# An antibody Fv against Sm D2

The target is fungal small nuclear ribonucleoprotein Sm D2, a subunit of the Sm ring that assembles on spliceosomal RNAs. The site spans its β-strands, the neighbouring helical segments and loops, and the C-terminal tail.

Target sequence: MDAPDYEFSQGPLRLLATAVQQDKKVLVSLRNTHKLVASVKAFDKHCNMVLENVKEFWYDGEDGNKALRERYTAKMFLRGDSVVLVLHHE

Starting Fv: VH: QVQLQQSGPELVRPGVSVKISCKGSGYNFLGVFFHWVKQSHAKSLEWIGVFIPPFGFKNYNQKFKGRATMTVDKSSSTAYMELARLTSEDSAIYYCARQNPDEEETIHKFYWGQGTSVTVSS VL: DIVLTQSPASLAVSLGQRATISCRASESVDFMRNILLNWFQQKPGQPPKLLISAASKLASGVPARFIGSGSGTDFSLNIHPVEEDDTAMYFCQQMDFFGSTFGGGTKLEIK

Structure prediction before any mutation:
Amino acid sequence: MDAPDYEFSQGPLRLLATAVQQDKKVLVSLRNTHKLVASVKAFDKHCNMVLENVKEFWYDGEDGNKALRERYTAKMFLRGDSVVLVLHHE
Amino acid sequence: QVQLQQSGPELVRPGVSVKISCKGSGYNFLGVFFHWVKQSHAKSLEWIGVFIPPFGFKNYNQKFKGRATMTVDKSSSTAYMELARLTSEDSAIYYCARQNPDEEETIHKFYWGQGTSVTVSS
Amino acid sequence: DIVLTQSPASLAVSLGQRATISCRASESVDFMRNILLNWFQQKPGQPPKLLISAASKLASGVPARFIGSGSGTDFSLNIHPVEEDDTAMYFCQQMDFFGSTFGGGTKLEIK
């Protein structure tokens, strides 16, 4: 995950390049319905990501009475094929 | 069906603030993304920002950053958007919209409130 | 920001004929396995209503005569046959990582 970030300055992956360059957080929506808010340390053209300071959120429980769950992970490798949506976090 | 009920019309003078509410029902309020959109009398639509309640996540359109403030009240299942230092150019209809991010089929879908008319008169 | 350019700005179509509305994005709106492109209908005095999601997926309760297509940067909304109830503004919308943008709108009238 050490590829130069500047090669993605155009196109849809420039958000990730910007996040790495500016040390900004992103929100990542995952196929298992979990959400991550994290710093992006590195990424590749397949949206595999090395994330740091990951706050993970999900809902757990039965329909109509779900509880919000949280988990902190200091570092994470995230496979791109689990990613549904990425948003820039201010 | 999802119901987003927005607060009523506002008529205000330049320089003041307005705070618009958007109350949701029929869904898990904490499981959705809330968007705010401005529609001017020229009919153009302009995205203001998104708020994601469980995370405190916010992202503002740069044009509105510093003037728009999005908040939620979990106990009343209500989202708010406050726009400060109003001018006549802020006269518009303001919509809240929800996006359900939990499924691939729904992550693209926006469902809109009825709109709140704001008129800024001198 | 991704700029969405809709054409035409205004369209008058005879009852029962085909209306075609184009939306071109300044860069690809495909992300992963998702096409982040919606179509909305807005009738006078009403909020926008979702017609098509993910470029081509029909929203609940929307008639099959609304057909969305396209990928990458070029998208279209086709309405066939056009009915009187279709008089409205039509907007495309994309959602990218920096937020969301909308096309300038297309006014459809029945002549």
């Amino acid at each position: 995950m050490d590829a130069p970030d500047y090669e993605f300055s155009q196109g849809p992956l420039r958000l990730l390049a910007t996040a790495v360059q500016q040390d900004k957080k992103v929100l990542v929506s995952l196929r298992n319905t979990h959400k991550l808010v994290a710093s992006v340390k590195a990424f590749d053209k397949h949206c595999n990501m090395v994330l740091e300071n990951v706050k993970e959120f999900w809902y757990d429980g039965e329909d109509g009475n779900k509880a919000l769950r949280e988990r902190y992970t200091a570092k994470m490798f995230l496979r791109g094929d689990s990613v549904v949506l990425v948003l820039h976090h201010e | 069906q999802v119901q987003l009920q927005q607060s009523g019309p506002e008529l205000v003078r330049p320089g003041v603030s307005v705070k618009i509410s958007c109350k949701g029902s029929g869904y898990n309020f904490l499981g959705v993304f809330f968007h705010w959109v401005k529609q001017s009398h020229a009919k153009s639509l302009e995205w203001i920002g998104v708020f994601i309640p469980p995370f405190g996540f916010k992202n503002y359109n740069q044009k509105f950053k510093g003037r728009a403030t999005m908040t939620v009240d979990k106990s009343s299942s209500t989202a708010y958007m406050e726009l400060a230092r109003l001018t006549s150019e802020d006269s518009a209809i303001y919509y809240c919209a929800r996006q359900n991010p939990d499924e691939e089929e729904t992550i693209h879908k926006f469902y809109w409130g009825q709109g709140t008319s704001v008129t800024v008169s001198s | 920001d991704i700029v969405l350019t809709q054409s035409p700005a205004s369209l008058a179509v005879s009852l029962g004929q085909r209306a075609t509305i184009s939306c071109r994005a300044s860069e690809s709106v495909d992300f992963m396995r998702n096409i982040l492109l919606n179509w909305f209908q807005q009738k006078p005095g009403q909020p926008p209503k979702l017609l098509i999601s993910a470029a081509s997926k029909l929203a609940s309760g929307v008639p099959a005569r609304f057909i969305g297509s396209g990928s990458g940067t070029d998208f279209s909304l086709n309405i066939h046959p056009v009915e009187e109830d279709d008089t409205a503004m039509y907007f495309c919308q994309q959602m990218d990582f920096f937020g969301s943008t909308f096309g300038g709108g297309t006014k459809l009238e029945i002549k």

Every structure and outcome here is a computed prediction, untested by experiment. Binder residues carry HC or LC for heavy or light chain, and unprefixed residues are the target's. Numbering is sequential along each chain.

## The LC CDR3 loop

The first design changes LC phenylalanine 98 to glutamate. The starting Fv has no reliable placement on the target, so the old ring has no contacts to assign. The predicted effect is positive, and this becomes the working design. The glutamate only grazes Leu15, too little to explain the gain.

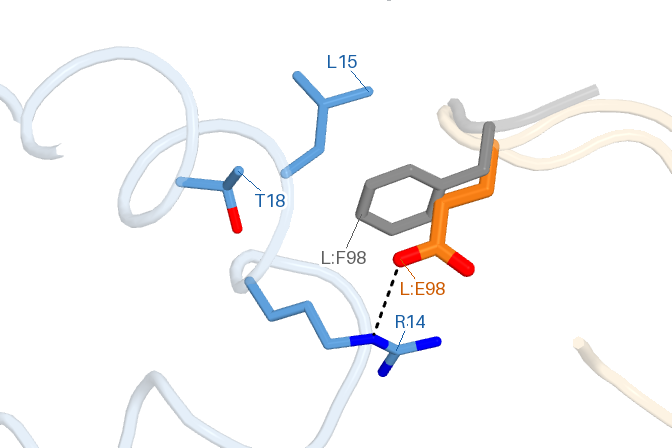
LC phenylalanine 98 to glutamate near Arg14, Leu15 and Thr18, with the old side chain gray, the new one orange and target residues blue. The close-ups each come from a single predicted structure, whose polar contacts are dashed; only those that persist from model to model count as bonds in the text.

Next, LC aspartate 96 to leucine comes with LC serine 100 to phenylalanine. The aspartate brushes Leu87, and the serine has no consistent partner. The pair scores above the working design, and both are kept. LC Leu96 rests on Pro12, LC Phe31 moves from Val86 to Pro12, and LC Phe100 finds no lasting contact. A nonpolar side chain probably suits Pro12, but neither substitution can be credited alone.

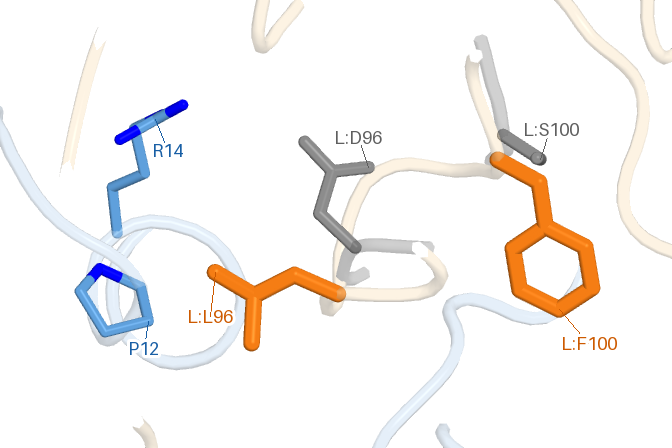
LC aspartate 96 to leucine and LC serine 100 to phenylalanine, with Pro12 and Arg14.

## The HC loops and the sheet

HC phenylalanine 57 to methionine replaces a CDR2 ring lying against Leu27, Leu87, His88 and His89. It is predicted to weaken binding and is dropped. Methionine reaches the same residues, while contacts shift elsewhere and HC Asp102 loses its salt bridge to Lys66. A flexible chain may fill this surface less well than a flat ring.

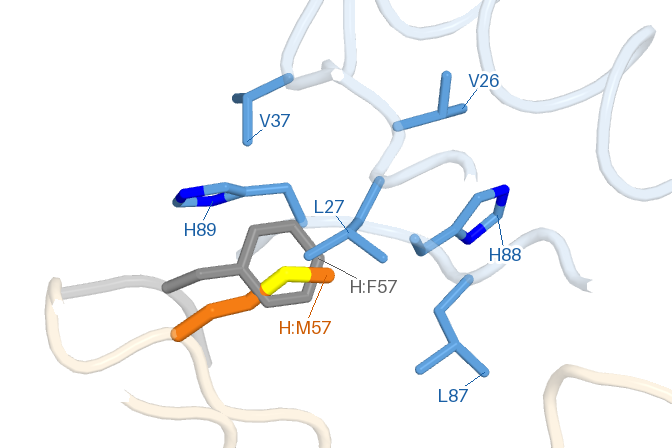
HC phenylalanine 57 to methionine among Leu27, Leu87, His88 and His89.

In CDR3, HC isoleucine 107 to methionine alters a residue with no regular hold on the target. The design scores about level and is not adopted. Methionine finds no partner either, and some LC CDR3 packing disappears without evident cost.

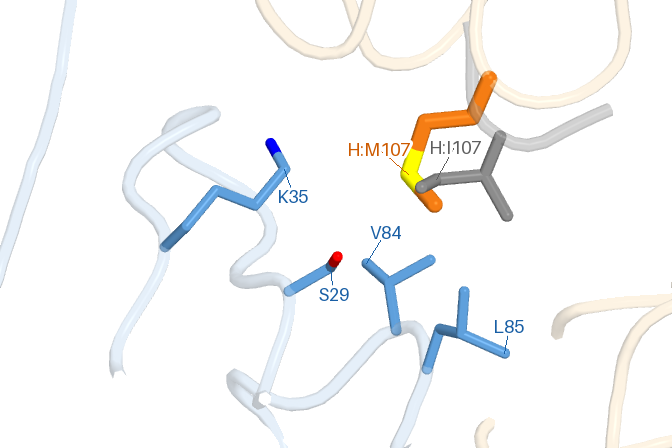
HC isoleucine 107 to methionine, with Ser29, Lys35, Val84 and Leu85.

HC phenylalanine 57 to leucine is then paired with LC phenylalanine 97 to leucine. The HC ring covers Leu27 and Leu87 through His89, and the LC ring meets Pro12, Leu15 and Val86. The predicted effect is negative, so both rings stay. HC Leu57 keeps only Leu27 and His89, and LC Leu97 touches Arg14 and Leu15. Reduced coverage of the sheet is a plausible cause, though either substitution could contribute.

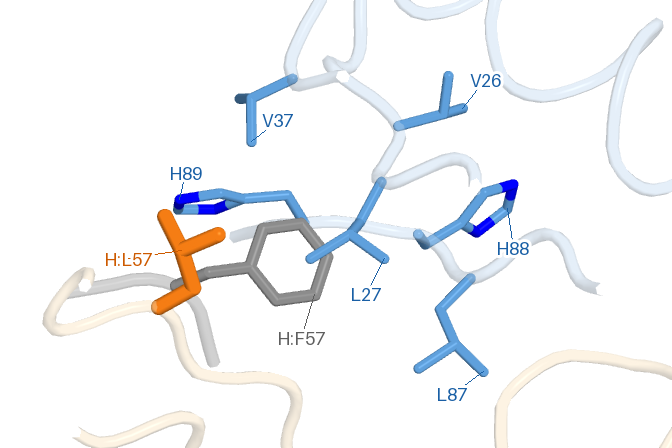
HC phenylalanine 57 to leucine, with Leu27, Leu87, His88 and His89.

## LC CDR3 and CDR1

LC glycine 99 to proline changes a CDR3 position that makes no persistent target contact. This design scores far above the working design and replaces it. Proline also stays off the target, but the pose shifts. HC Phe33 gains Leu27, and HC Lys58 packs against Glu90 and forms a salt bridge with it, while LC Phe97 leaves Pro12 and Val86. Since proline restricts the backbone, the likely explanation is a stiffer loop that seats both chains differently.

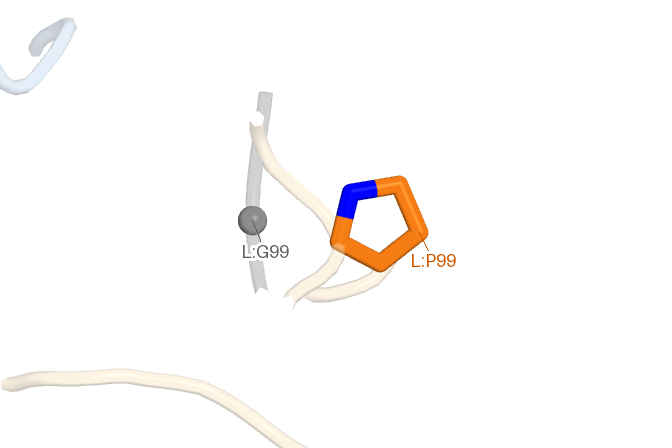
LC glycine 99 to proline, with the old binder superposed on the new pose.

In CDR1, LC methionine 32 to asparagine replaces a side chain resting on Cys47. Predicted binding is essentially unchanged, and methionine stays. Asparagine keeps Cys47 and hydrogen bonds to the backbone of Gly80 and Val83, but the HC Lys58 salt bridge goes. The new bonds may merely offset that loss and the cost of desolvating an amide.

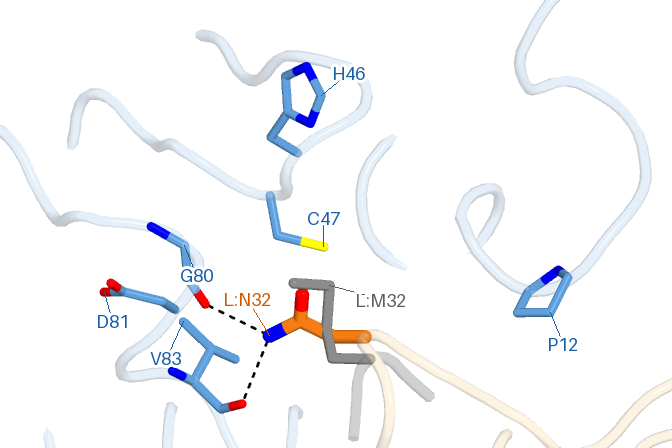
LC methionine 32 to asparagine beside Cys47, Gly80 and Val83.

## Around His88 and Leu27

LC glutamate 98 to tyrosine revisits a residue that now lies against His88 and hydrogen bonds to both its backbone and its side chain. The substitution is predicted to weaken binding and is set aside. Tyrosine retains the packing and the backbone bond but loses the bond to the imidazole, and LC Phe97 slips off His88. The carboxylate appears to be the better partner for this histidine.

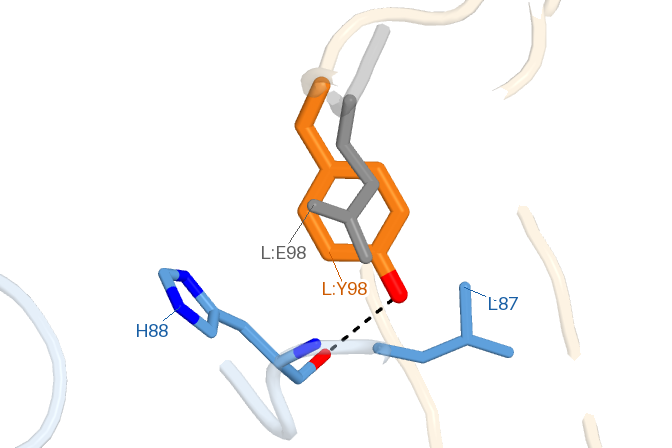
LC glutamate 98 to tyrosine beside Leu87 and His88.

Another design combines LC glutamate 98 to tyrosine with HC isoleucine 52 to tyrosine, replacing residues that touch His88 and Leu27 respectively. It scores below the working design. The imidazole bond is again missing, HC Tyr52 lies on Lys35 instead of Leu27, and HC Gly31 loses its backbone bond to Tyr59. Because the LC substitution is unfavorable alone, the HC tyrosine's share is unclear.

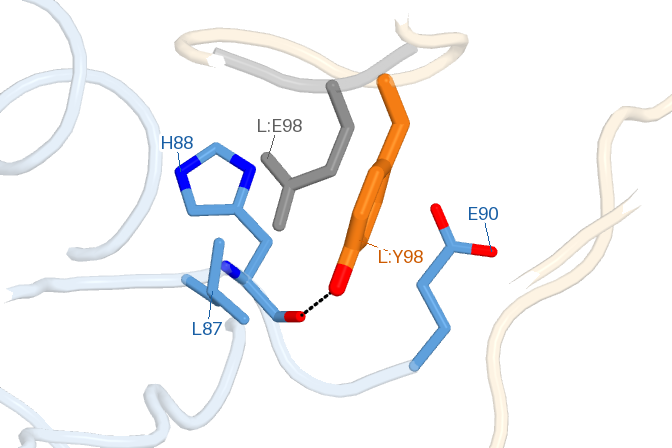
LC glutamate 98 to tyrosine in the paired design, with Leu87, His88 and Glu90.

HC leucine 30 to threonine is tried with HC isoleucine 52 to leucine. The old leucine skims Tyr59 and Leu68, while the isoleucine sits on Leu27. Together their predicted effect is negative, and neither is kept. The HC Thr30 backbone bonds to Tyr59, and HC Leu52 reaches Leu27 and Phe57. However, HC Phe57 loses Val26 and Val37, so disturbed packing nearby may outweigh the local gains.

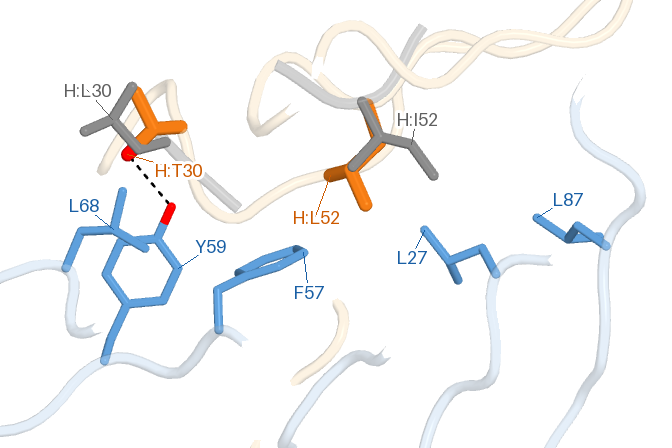
HC isoleucine 52 to leucine and HC leucine 30 to threonine, with Leu27, Phe57, Tyr59 and Leu68.

LC glutamate 98 to proline exchanges the partner of His88 for a second consecutive proline. Binding is predicted to weaken, so glutamate remains. Proline touches Leu87 instead, and the contacts of HC Phe33 with Leu27 and of the HC Lys58 side chain with Glu90 vanish. The bonds to His88 may help position the HC as well.

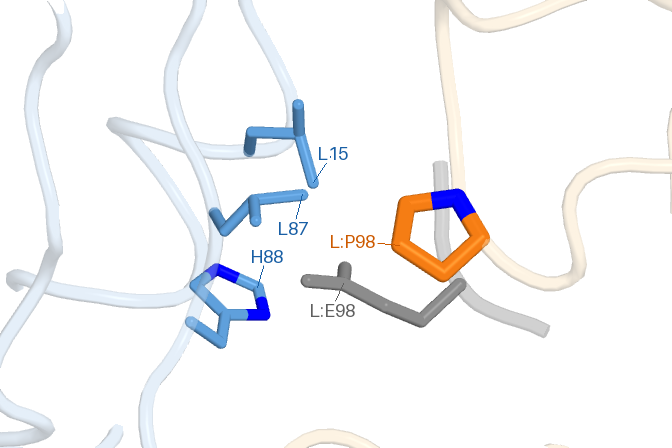
LC glutamate 98 to proline, with Leu15, Leu87 and His88.

LC phenylalanine 97 to leucine now accompanies LC glutamate 98 to glycine. The ring spans Arg14, Leu15 and His88, and the glutamate bonds to His88. The result scores below the working design. Leucine holds only Leu15, glycine makes no stable contact, and the Glu90 salt bridge is lost. Both positions have released His88, which probably accounts for the decline.

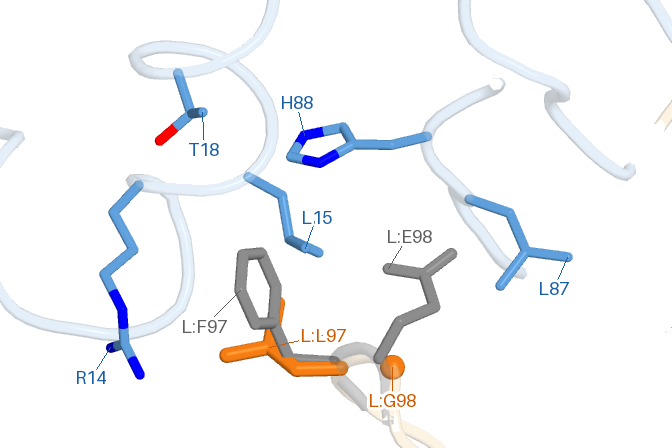
LC phenylalanine 97 to leucine and LC glutamate 98 to glycine, with Arg14, Leu15 and His88.

## Along the N-terminal helix

LC aspartate 30 to serine alters a residue in glancing contact with Pro12. The predicted effect is neutral, and aspartate is retained. Serine is just as peripheral, which may explain the indifference. Added contacts from HC Asn28 to Tyr59 and from HC Pro101 to Lys35 bring no clear benefit.

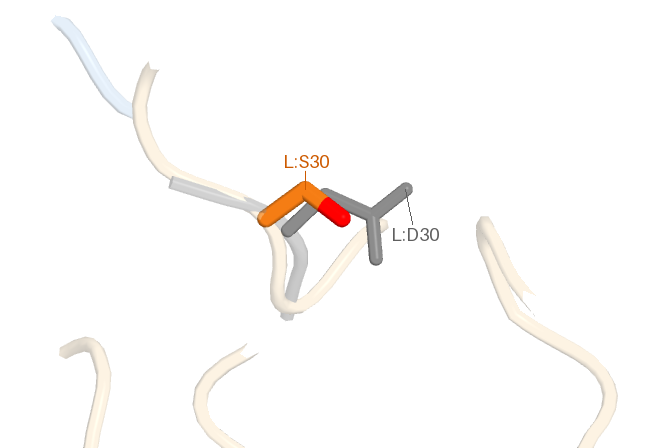
LC aspartate 30 to serine in close-up.

LC phenylalanine 97 to leucine, this time alone, replaces the ring on Arg14, Leu15 and His88. It scores about level with the working design, which stands. Leucine keeps only Leu15, and that seems sufficient. This points to the loss of LC Glu98 as the main liability in the earlier pairing with glycine.

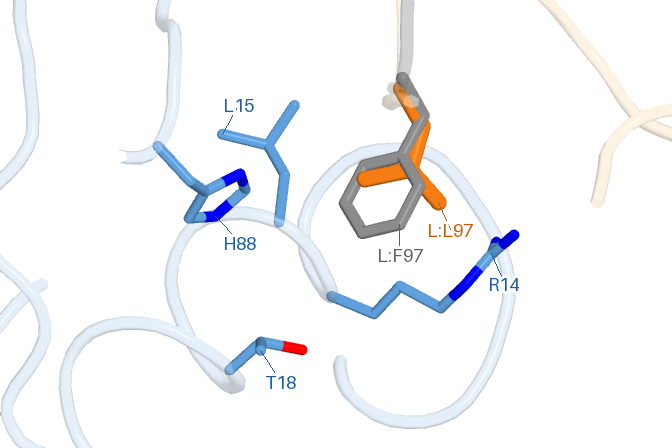
LC phenylalanine 97 to leucine near Arg14, Leu15, Thr18 and His88.

## The sheet and its flanking loops

HC phenylalanine 57 to methionine is combined with HC asparagine 59 to isoleucine. The ring now covers Val26, Leu27, Val37 and Leu87 through His89, and the asparagine bonds to the His88 backbone. The pair is predicted to weaken binding and is discarded. Methionine retains only Leu27 and His89, isoleucine trades the hydrogen bond for packing on Leu87, and HC Lys58 loses its backbone bonds to His89 and Glu90. A looser hold on the tail is the likely cause, though the two effects cannot be separated.

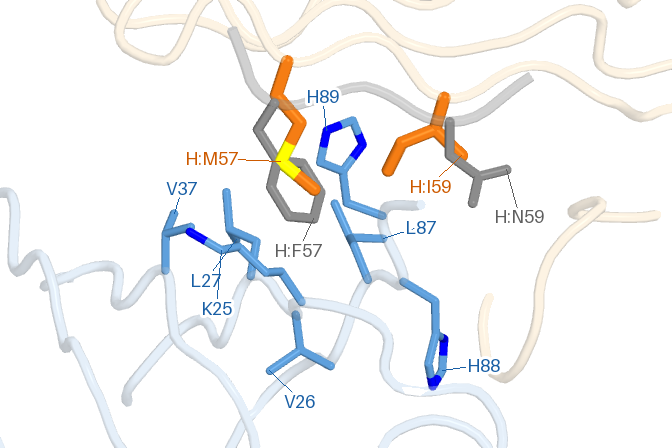
HC phenylalanine 57 to methionine and HC asparagine 59 to isoleucine, with Val26, Leu27, Val37 and Leu87 through His89.

LC arginine 33 to glutamate reverses a charge that sits near Arg31, on a side chain bonded to the Asp81 backbone. Predicted binding hardly moves, and arginine stays. Glutamate loses that bond and only brushes Arg31, so relief of repulsion may cancel against the lost bond.

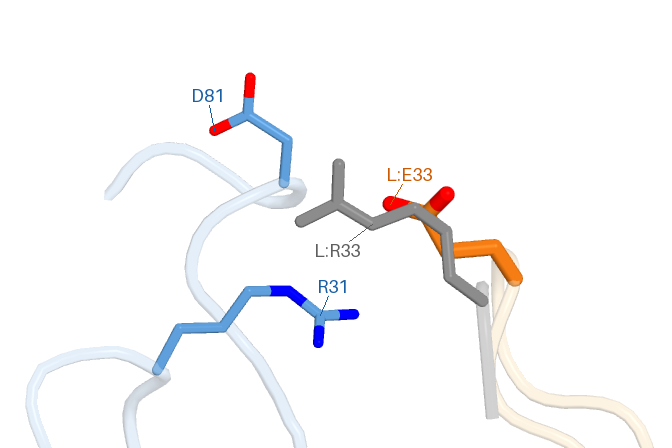
LC arginine 33 to glutamate, with Arg31 and Asp81.

## The whole interface

The best design carries LC aspartate 96 to leucine, LC phenylalanine 98 to glutamate, LC glycine 99 to proline and LC serine 100 to phenylalanine. It scores far above the start, with a confidently predicted interface.

Final Fv: VH: QVQLQQSGPELVRPGVSVKISCKGSGYNFLGVFFHWVKQSHAKSLEWIGVFIPPFGFKNYNQKFKGRATMTVDKSSSTAYMELARLTSEDSAIYYCARQNPDEEETIHKFYWGQGTSVTVSS VL: DIVLTQSPASLAVSLGQRATISCRASESVDFMRNILLNWFQQKPGQPPKLLISAASKLASGVPARFIGSGSGTDFSLNIHPVEEDDTAMYFCQQMLFEPFTFGGGTKLEIK

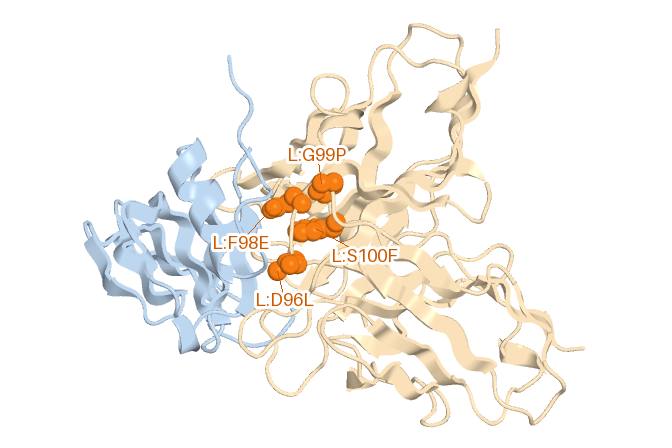
The final complex, with the target pale blue, the binder pale orange and side chains that differ from the start as orange spheres.

The predictions favor a binder that covers the sheet with nonpolar side chains and holds the tail with polar ones. HC Phe33, HC Ile52 and HC Phe57 gather around Leu27, while HC Lys58, HC Asn59 and LC Glu98 bond to the stretch from His88 to Glu90. LC Phe31 and LC Leu96 meet Leu15, and LC Phe100 lies on Leu87. Behind these contacts, proline is strongly preferred to glycine at LC 99, probably for loop shape.

LC 97 accepts leucine as well as phenylalanine, and LC 30, 32 and 33 tolerate the polar substitutions tried. The predictions argue against exchanging the ring at HC 57 for methionine or leucine, and against side chains at LC 98 that give up the hydrogen bond to the His88 imidazole.